# Fitting a minibinder to an SseB N-terminal domain protein

An exposed strand offers a binder backbone hydrogen bonds, but water offers them too, so the side chains around the pairing have to make it worthwhile. That was the problem on this target, an SseB protein N-terminal domain-containing protein from Pseudomonadota, where the site mixed nonpolar surface with charged groups.

Target sequence: MTATEARNELEAKILEAQEGRITSDDLLQTLMGSQVFMPVQDEKAPVLNVQRSTRAQPLVLSAEEGTPILVLFSSPERAKPFLVDYPGFTGGILESFKWVLQNMGSGYGIMLNPDSEVGFDMEPETVQDLIRQLADSETQH

Starting minibinder, 78 residues: SREAARILRALLELGYSEQELSARIRLPEDPEDEKWEVEVELSPEQRRRLRERFGIEVTKPLRFESWEEYQRALRRLQ

Here is the predicted structure of the unmutated complex.
């Protein structure tokens, strides 16, 4: 039984977009004000005392052409069944989606809630547009 | 915990929104265990403002024993 229930505002908007009640742009603007869960692989072996001791590595998959795809979730609960197939990912960080755009560089796509009825994907061009939008909004108007 | 929730509400009183919070989440090793570890990490600025406005000193991350406990603390009212 797979009754689709929205567990937060972002998921409710995903459902509304799937049902055609809001546009893709409306959904993306909701995402820009949302918190997301980013799975990370915990690296325990620090590079010796010179650094940024451990770098949590996000879950990144490859598209058919080799383009990196960052995997995000609307909540840790959505991530748990997916992460069964990725045993090195035993946790993650909860951050604003804006933080992700500011700290993960460019050139990647995003899968949000993969393998879920409340999921959607963003092509790298869409992600780049959001990064540009964020940069514009951070310069004062 | 109850103290973590109180401090989190003080952050909300300072005007921080949910998306301005950062947390680390560790899933339990046993897939049937529902105890999660949620640790909210405060920025230096957040710590400073808590100290200056409320006299609260935070030296450790705020710990919640489950996702539900954390979510409940974020709601201003039941």

In the starting design, binder Ala23, Ile25 and Leu27 paired with the backbone of target Leu94, Gly92 and Thr90, respectively. Binder Trp36 and Trp67 lay against a target helix at Pro76 and Glu77. All structures and binding outcomes here were predictions, with no experimental measurements behind them.

Each candidate was made by mutating the best design so far, initially the starting binder.

## Candidate 1

Glutamine 19 went to threonine, alanine 23 to tryptophan and tryptophan 67 to histidine. On the target, the first had touched Gly33, the second Leu94, and the third Pro76, Glu77 and Leu94. With these mutations present, the binder's hold was predicted to loosen greatly. No reliable bound arrangement emerged. Crowding at position 23 and lost packing at 67 were plausible causes, but could not be separated.

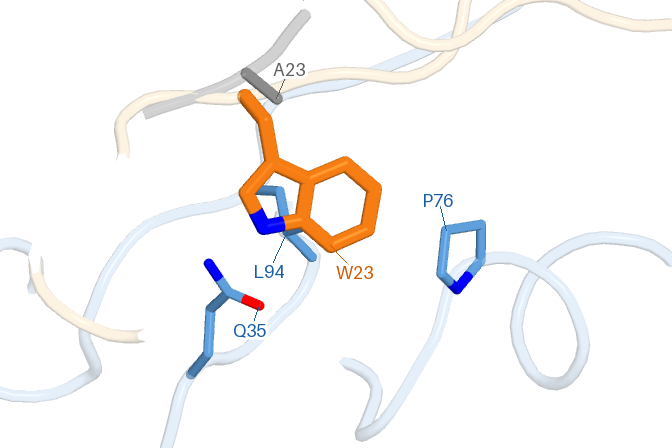
Alanine 23 to tryptophan, laid onto the earlier pose, with the old side chain gray, the new one orange, and target Gln35, Pro76 and Leu94 blue. Each close-up shows one of several predicted models, with close polar atoms joined by dashes; only those that persist from model to model count as bonds in the text.

## Candidate 2

Mutating serine 22 to glycine removed a strand side chain that had hydrogen-bonded to target Glu95. Compared with the best design so far, this binder showed a large loss of predicted affinity. Its placement became uncertain, perhaps because glycine both gave up that bond and made the pairing strand more flexible.

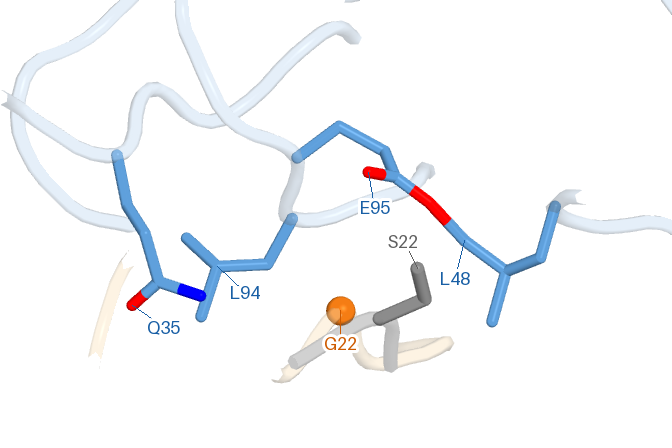
Serine 22 to glycine, with target Gln35, Leu94 and Glu95.

## Candidate 3

This candidate changed glutamate 18 to serine, isoleucine 25 to histidine and tryptophan 67 to isoleucine. Binder Glu18 had made a backbone hydrogen bond to target Gln35, while the other two had covered target Phe37, Pro76, Glu77 and Leu94. The computed direction of binding was steeply downward. No dependable complex was obtained, and disrupted nonpolar packing remained only a likely explanation.

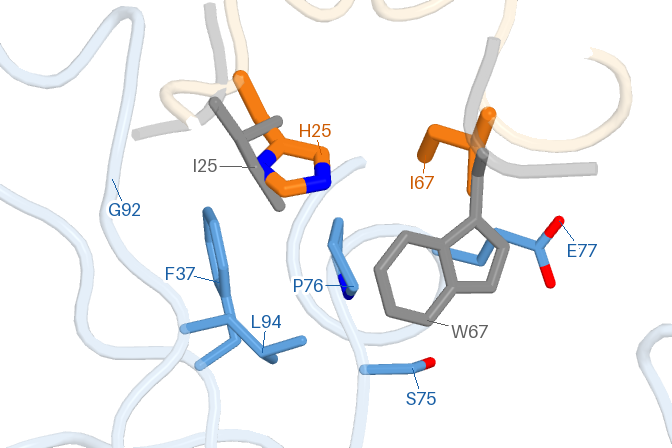
Isoleucine 25 to histidine and tryptophan 67 to isoleucine, with target Phe37, Pro76, Glu77 and Leu94.

## Candidate 4

Leucine 21 went to lysine, alanine 23 to glycine and isoleucine 25 to phenylalanine. Their backbones had bonded to target Gln35, Leu94 and Gly92, respectively, and the last two had also packed against target Leu94. For this set, binding was expected to fall sharply. The binder found no clear position. A looser strand or an oversized ring could each have contributed.

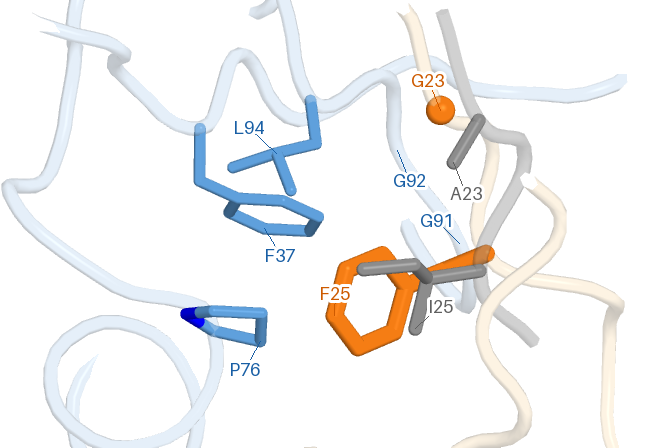
Isoleucine 25 to phenylalanine and alanine 23 to glycine, with target Phe37, Pro76 and Leu94.

## Candidate 5

Proline 28 to isoleucine altered a loop residue that had only grazed target Lys80. When it went into the binder, predicted affinity fell. Ile28 made no lasting target contact. Binder Gln19 gained target Ser34, and binder Trp36 exchanged target Glu77 for Phe37. Proline's rigidity had probably helped to shape the loop.

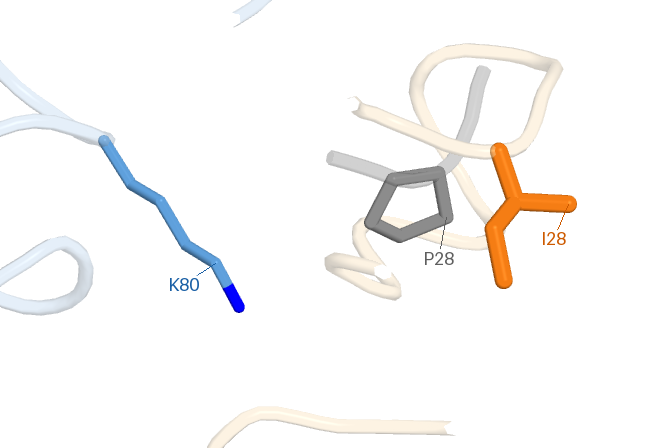
Proline 28 to isoleucine, with target Lys80.

## Candidate 6

The mutations were leucine 21 to arginine, leucine 27 to phenylalanine and tryptophan 36 to glutamate. On the target, the leucines had met Gln35 and Thr90, respectively, and the tryptophan Pro76 and Glu77. With all three present, the modelled hold loosened.

Binder Arg21 kept its backbone bond, Phe27 spread over target Phe37, Pro76, Lys80, Thr90 and Gly91, and binder Glu36 formed a salt bridge with target Lys80. An exposed ion pair may have been a poor replacement for the tryptophan's packing, though no mutation was isolated.

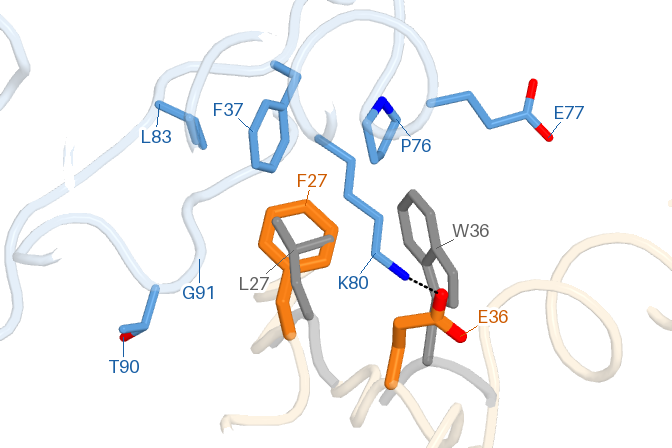
Leucine 27 to phenylalanine and tryptophan 36 to glutamate, with target Phe37, Pro76, Glu77 and Lys80.

## Candidate 7

Arginine 26 to tyrosine replaced the binder's salt-bridge partner for target Asp42. Against the best design so far, predicted affinity was about unchanged, and the mutation was not kept. The tyrosine only brushed target Lys44, Pro46, Thr90 and Gly91, and binder Ile25 lost its packing with target Leu94. The salt bridge apparently contributed little.

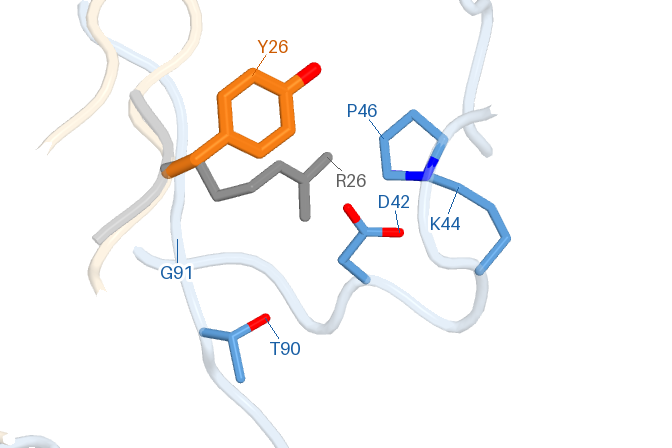
Arginine 26 to tyrosine, with target Asp42, Lys44 and Pro46.

## Candidate 8

Tryptophan 67 to arginine replaced a helix residue that had rested on target Pro76, Glu77 and Leu94. Predicted binding moved far downward. The complex could not be modelled with confidence. Although arginine could in principle pair with glutamate, its flexible, charged side chain probably could not stand in for the broad indole ring.

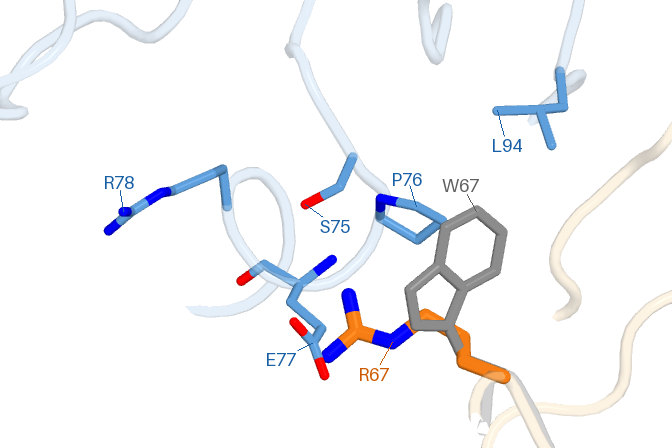
Tryptophan 67 to arginine, laid onto the earlier pose, with target Pro76, Glu77 and Leu94.

## Candidate 9

Leucine 21 went to phenylalanine, arginine 24 to lysine and leucine 27 to phenylalanine. On the target, the first had bonded to Gln35, the second had skimmed Gly92 and Ile93, and the third had bonded to and packed against Thr90. For this combination, binding was expected to rise, and all three mutations were carried forward.

Binder Phe21 and Lys24 repeated the old contacts, while Gln19 left target Gly33. Binder Phe27 retained target Thr90 and added Phe37, Pro76, Lys80 and Gly91. That wider packing was the likeliest benefit, although it was not isolated and had not been enough in candidate 6.

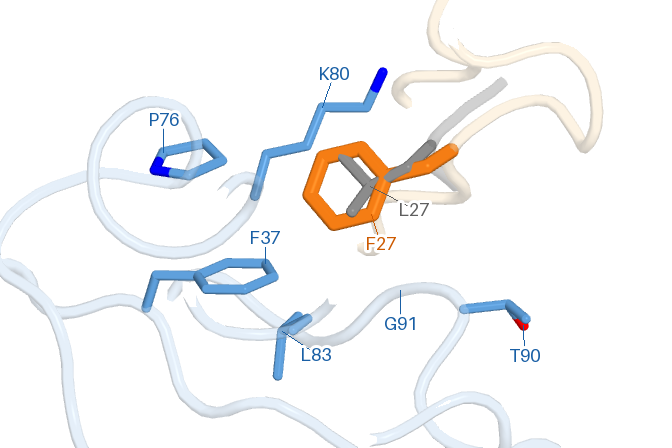
Leucine 27 to phenylalanine, with target Phe37, Pro76, Lys80 and Thr90.

## Candidate 10

Phenylalanine 27 to alanine removed the ring lying against target Phe37, Pro76, Lys80, Thr90 and Gly91. Once alanine was in place, computed affinity dropped. Only this residue's packing and backbone bond with target Thr90 survived, and binder Trp36 lost target Glu77. This single mutation supported a contribution from the ring itself.

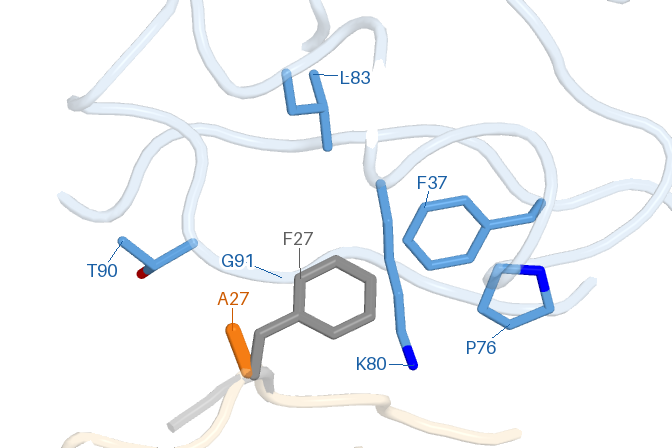
Phenylalanine 27 to alanine, with target Phe37, Pro76, Lys80 and Thr90.

## Candidate 11

Tryptophan 67 to glutamine exchanged the ring covering target Pro76, Glu77 and Leu94 for a neutral amide. With glutamine present, the hold was predicted to weaken greatly. It made only faint contact with target Pro76 and Glu77, suggesting that it was too small and polar to cover this surface.

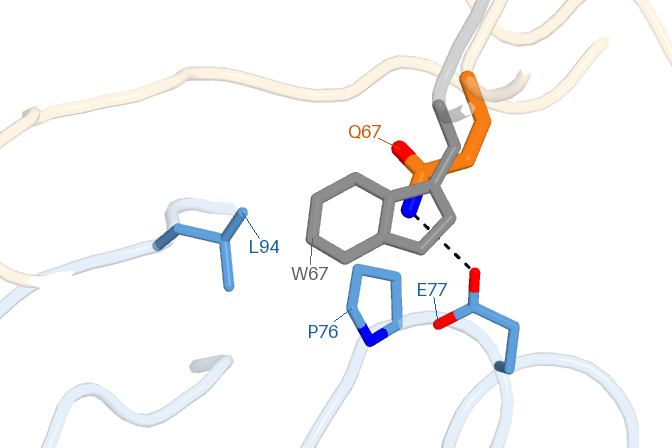
Tryptophan 67 to glutamine, with target Pro76, Glu77 and Leu94.

## Candidate 12

This candidate changed glutamate 18 to tyrosine, isoleucine 25 to tyrosine and arginine 26 to asparagine. On the target, the glutamate's backbone had bonded to Gln35, the isoleucine had packed among Phe37, Pro76 and Leu94, and the arginine, in this design, had just grazed Thr90 and Gly91. Relative to the best design so far, predicted affinity was far lower. No trustworthy pose remained. Excess bulk at position 25 was one possible cause.

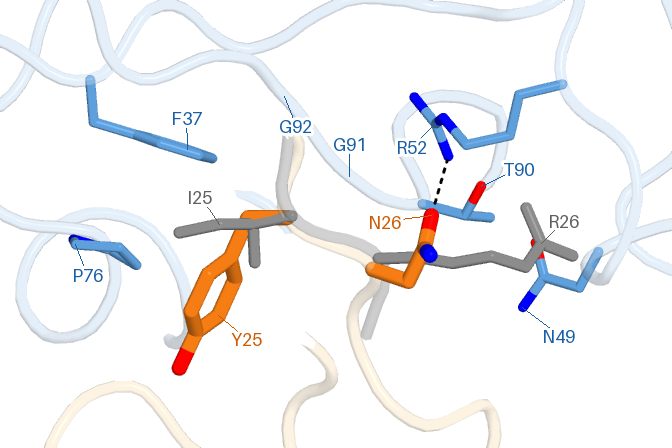
Isoleucine 25 to tyrosine and arginine 26 to asparagine, with target Phe37, Pro76 and Thr90.

## Candidate 13

Tryptophan 67 to methionine put a flexible nonpolar chain where the ring had met target Pro76, Glu77 and Leu94. The predicted direction of binding was downward. Methionine kept target Pro76 and Leu94 but lost Glu77. The loss was milder than with glutamine, suggesting that nonpolar packing supplied part of what tryptophan offered.

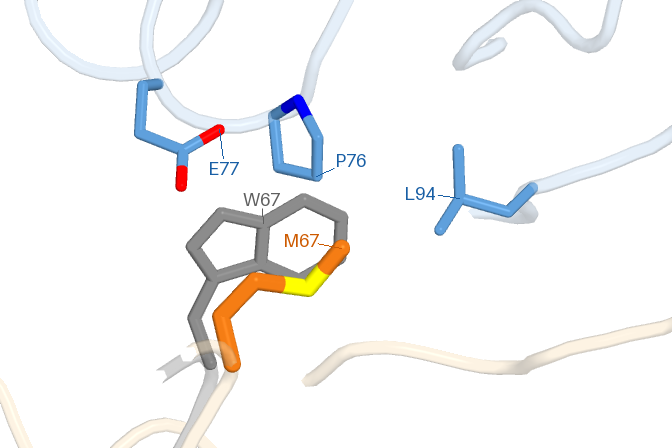
Tryptophan 67 to methionine, with target Pro76, Glu77 and Leu94.

## Candidate 14

Isoleucine 25 to phenylalanine enlarged the strand residue seated against target Phe37, Pro76 and Leu94. For this mutation alone, binding was expected to fall steeply. The binder could not be placed reliably. Being hydrophobic seemed insufficient here, since a ring too large for the space could have pushed the paired strands apart.

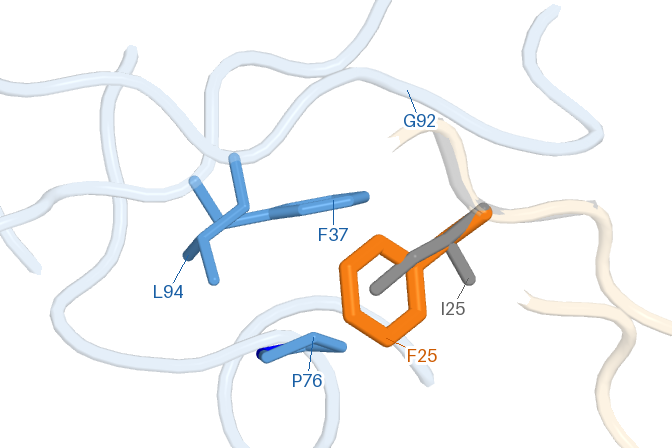
Isoleucine 25 to phenylalanine, with target Phe37, Pro76, Gly92 and Leu94.

## Candidate 15

Serine 22 to tryptophan replaced the small hydrogen-bond partner of target Glu95. When tryptophan was introduced, modelled affinity declined. Yet it kept a bond to target Glu95 and packed against that residue, Val50, Gln51, Arg52 and Ile93. These contacts did not explain the loss.

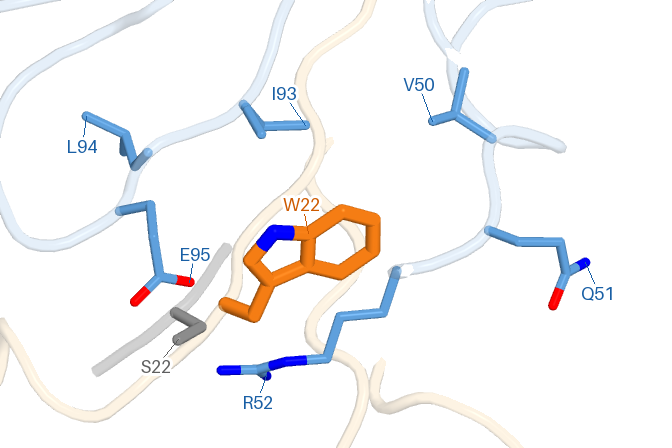
Serine 22 to tryptophan, with target Val50, Gln51, Arg52, Ile93 and Glu95.

## Candidate 16

Isoleucine 25 to glutamine made the side chain facing target Phe37, Pro76 and Leu94 polar. With this mutation present, the computed hold became far weaker. No convincing complex formed. Burying an amide among nonpolar groups would probably have cost hydrogen bonds to water without replacing them.

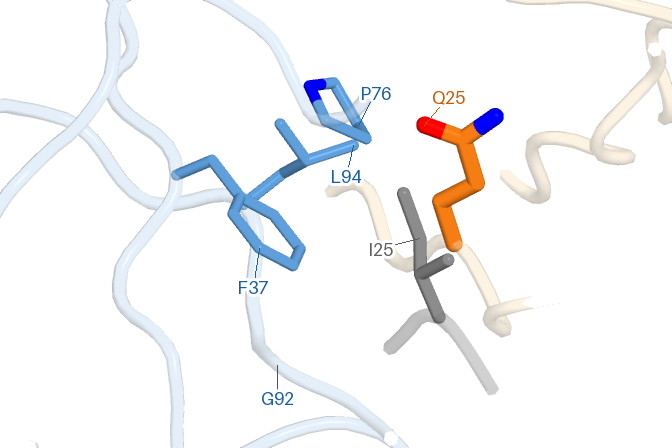
Isoleucine 25 to glutamine, with target Phe37, Pro76, Gly92 and Leu94.

## Candidate 17

Alanine 23 to valine enlarged a strand residue that had both paired with and packed against target Leu94. Compared with the best design so far, this binder gained predicted affinity, and the mutation was carried forward. Valine made the same contacts, so they did not explain the gain. Its preference for strands, or a snugger fit, may have helped.

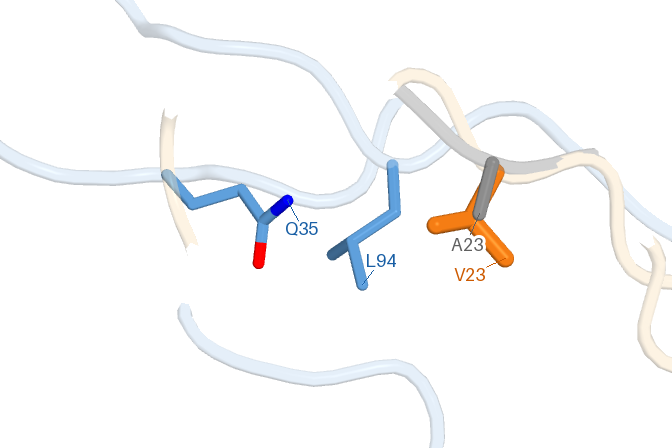
Alanine 23 to valine, with target Gln35 and Leu94.

## Candidate 18

Phenylalanine 21 went to methionine, glutamate 39 to glycine and tryptophan 67 to arginine. The first had bonded to target Gln35, and the second, in another binder strand, had no stable target contact. The tryptophan had covered target Pro76, Glu77 and Leu94, with a hydrogen bond to Glu77. Predicted binding turned sharply downward.

Binder Met21 lost the backbone bond, and Gly39 scarcely reached target Val47. Binder Arg67 still met target Pro76 and formed a salt bridge with Glu77, but lost Leu94. In line with candidate 8, charge seemed a poor substitute for the ring, though the other mutations may have added to the loss.

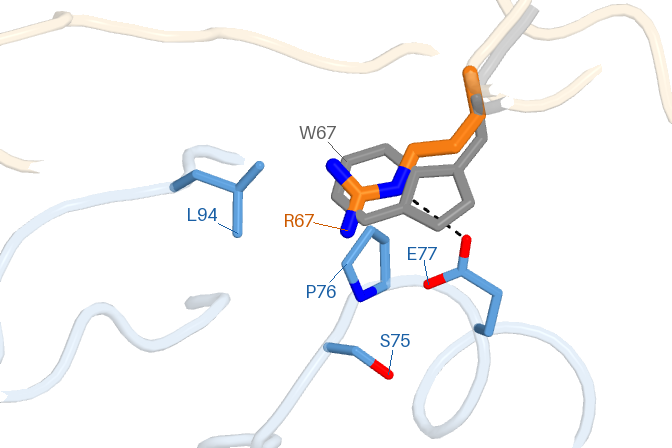
Tryptophan 67 to arginine, with target Pro76, Glu77 and Leu94.

## Candidate 19

In one binder loop, glutamate 18 went to proline, glutamine 19 to glycine and phenylalanine 21 to leucine. All had met target Gln35, the glutamine by packing and the others through backbone bonds. When these went in, predicted affinity fell. Both bonds persisted, but binder Gly19 only skimmed target Gln35 and Ser96. Lost packing or altered loop geometry could have been responsible.

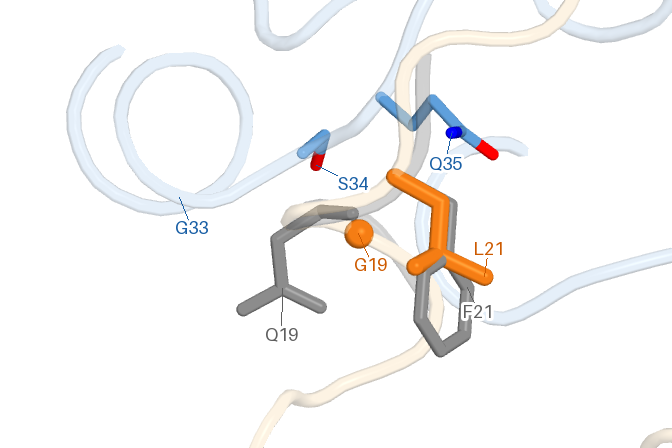
Glutamine 19 to glycine and phenylalanine 21 to leucine, with target Gly33, Ser34 and Gln35.

## The best design and what the predictions favored

Candidate 17 was the best overall, with a confidently modelled interface and far stronger predicted binding than the start. It carried leucine 21 to phenylalanine, alanine 23 to valine, arginine 24 to lysine and leucine 27 to phenylalanine.

Final sequence: SREAARILRALLELGYSEQEFSVKIRFPEDPEDEKWEVEVELSPEQRRRLRERFGIEVTKPLRFESWEEYQRALRRLQ

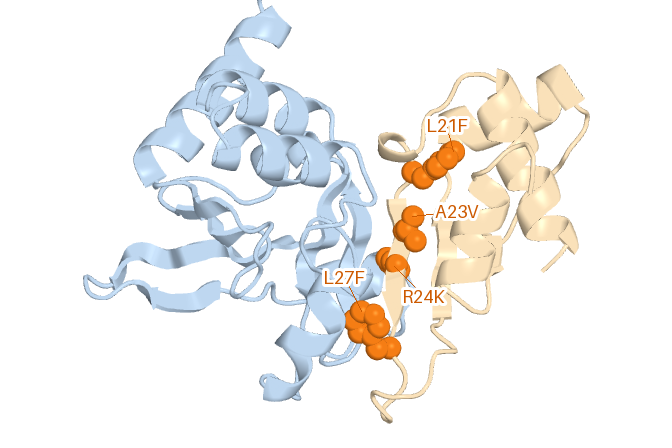
The whole final complex, with the target pale blue, the binder pale orange, and side chains that differ from the start as orange spheres.

The predictions favored a binder whose positions 23, 25 and 27 paired with the backbone of target Leu94, Gly92 and Thr90 and carried nonpolar side chains of suitable size. That meant valine at 23, isoleucine at 25 against target Phe37 and Pro76, and phenylalanine at 27 reaching target Lys80 and Leu83. They also favored tryptophan at 67 over target Pro76, Glu77 and Leu94, serine at 22 beside target Glu95, and proline at 28. Binder Trp36 and the loop contacts with target Gln35 seemed worth keeping, though they were mutated only in combinations. Position 26 tolerated tyrosine.

The changes to avoid, by these predictions, were aromatic or polar residues at 25, smaller or charged residues at 67, glycine or tryptophan at 22, and alanine at 27. Extra contacts and new salt bridges did not by themselves signal better predicted binding.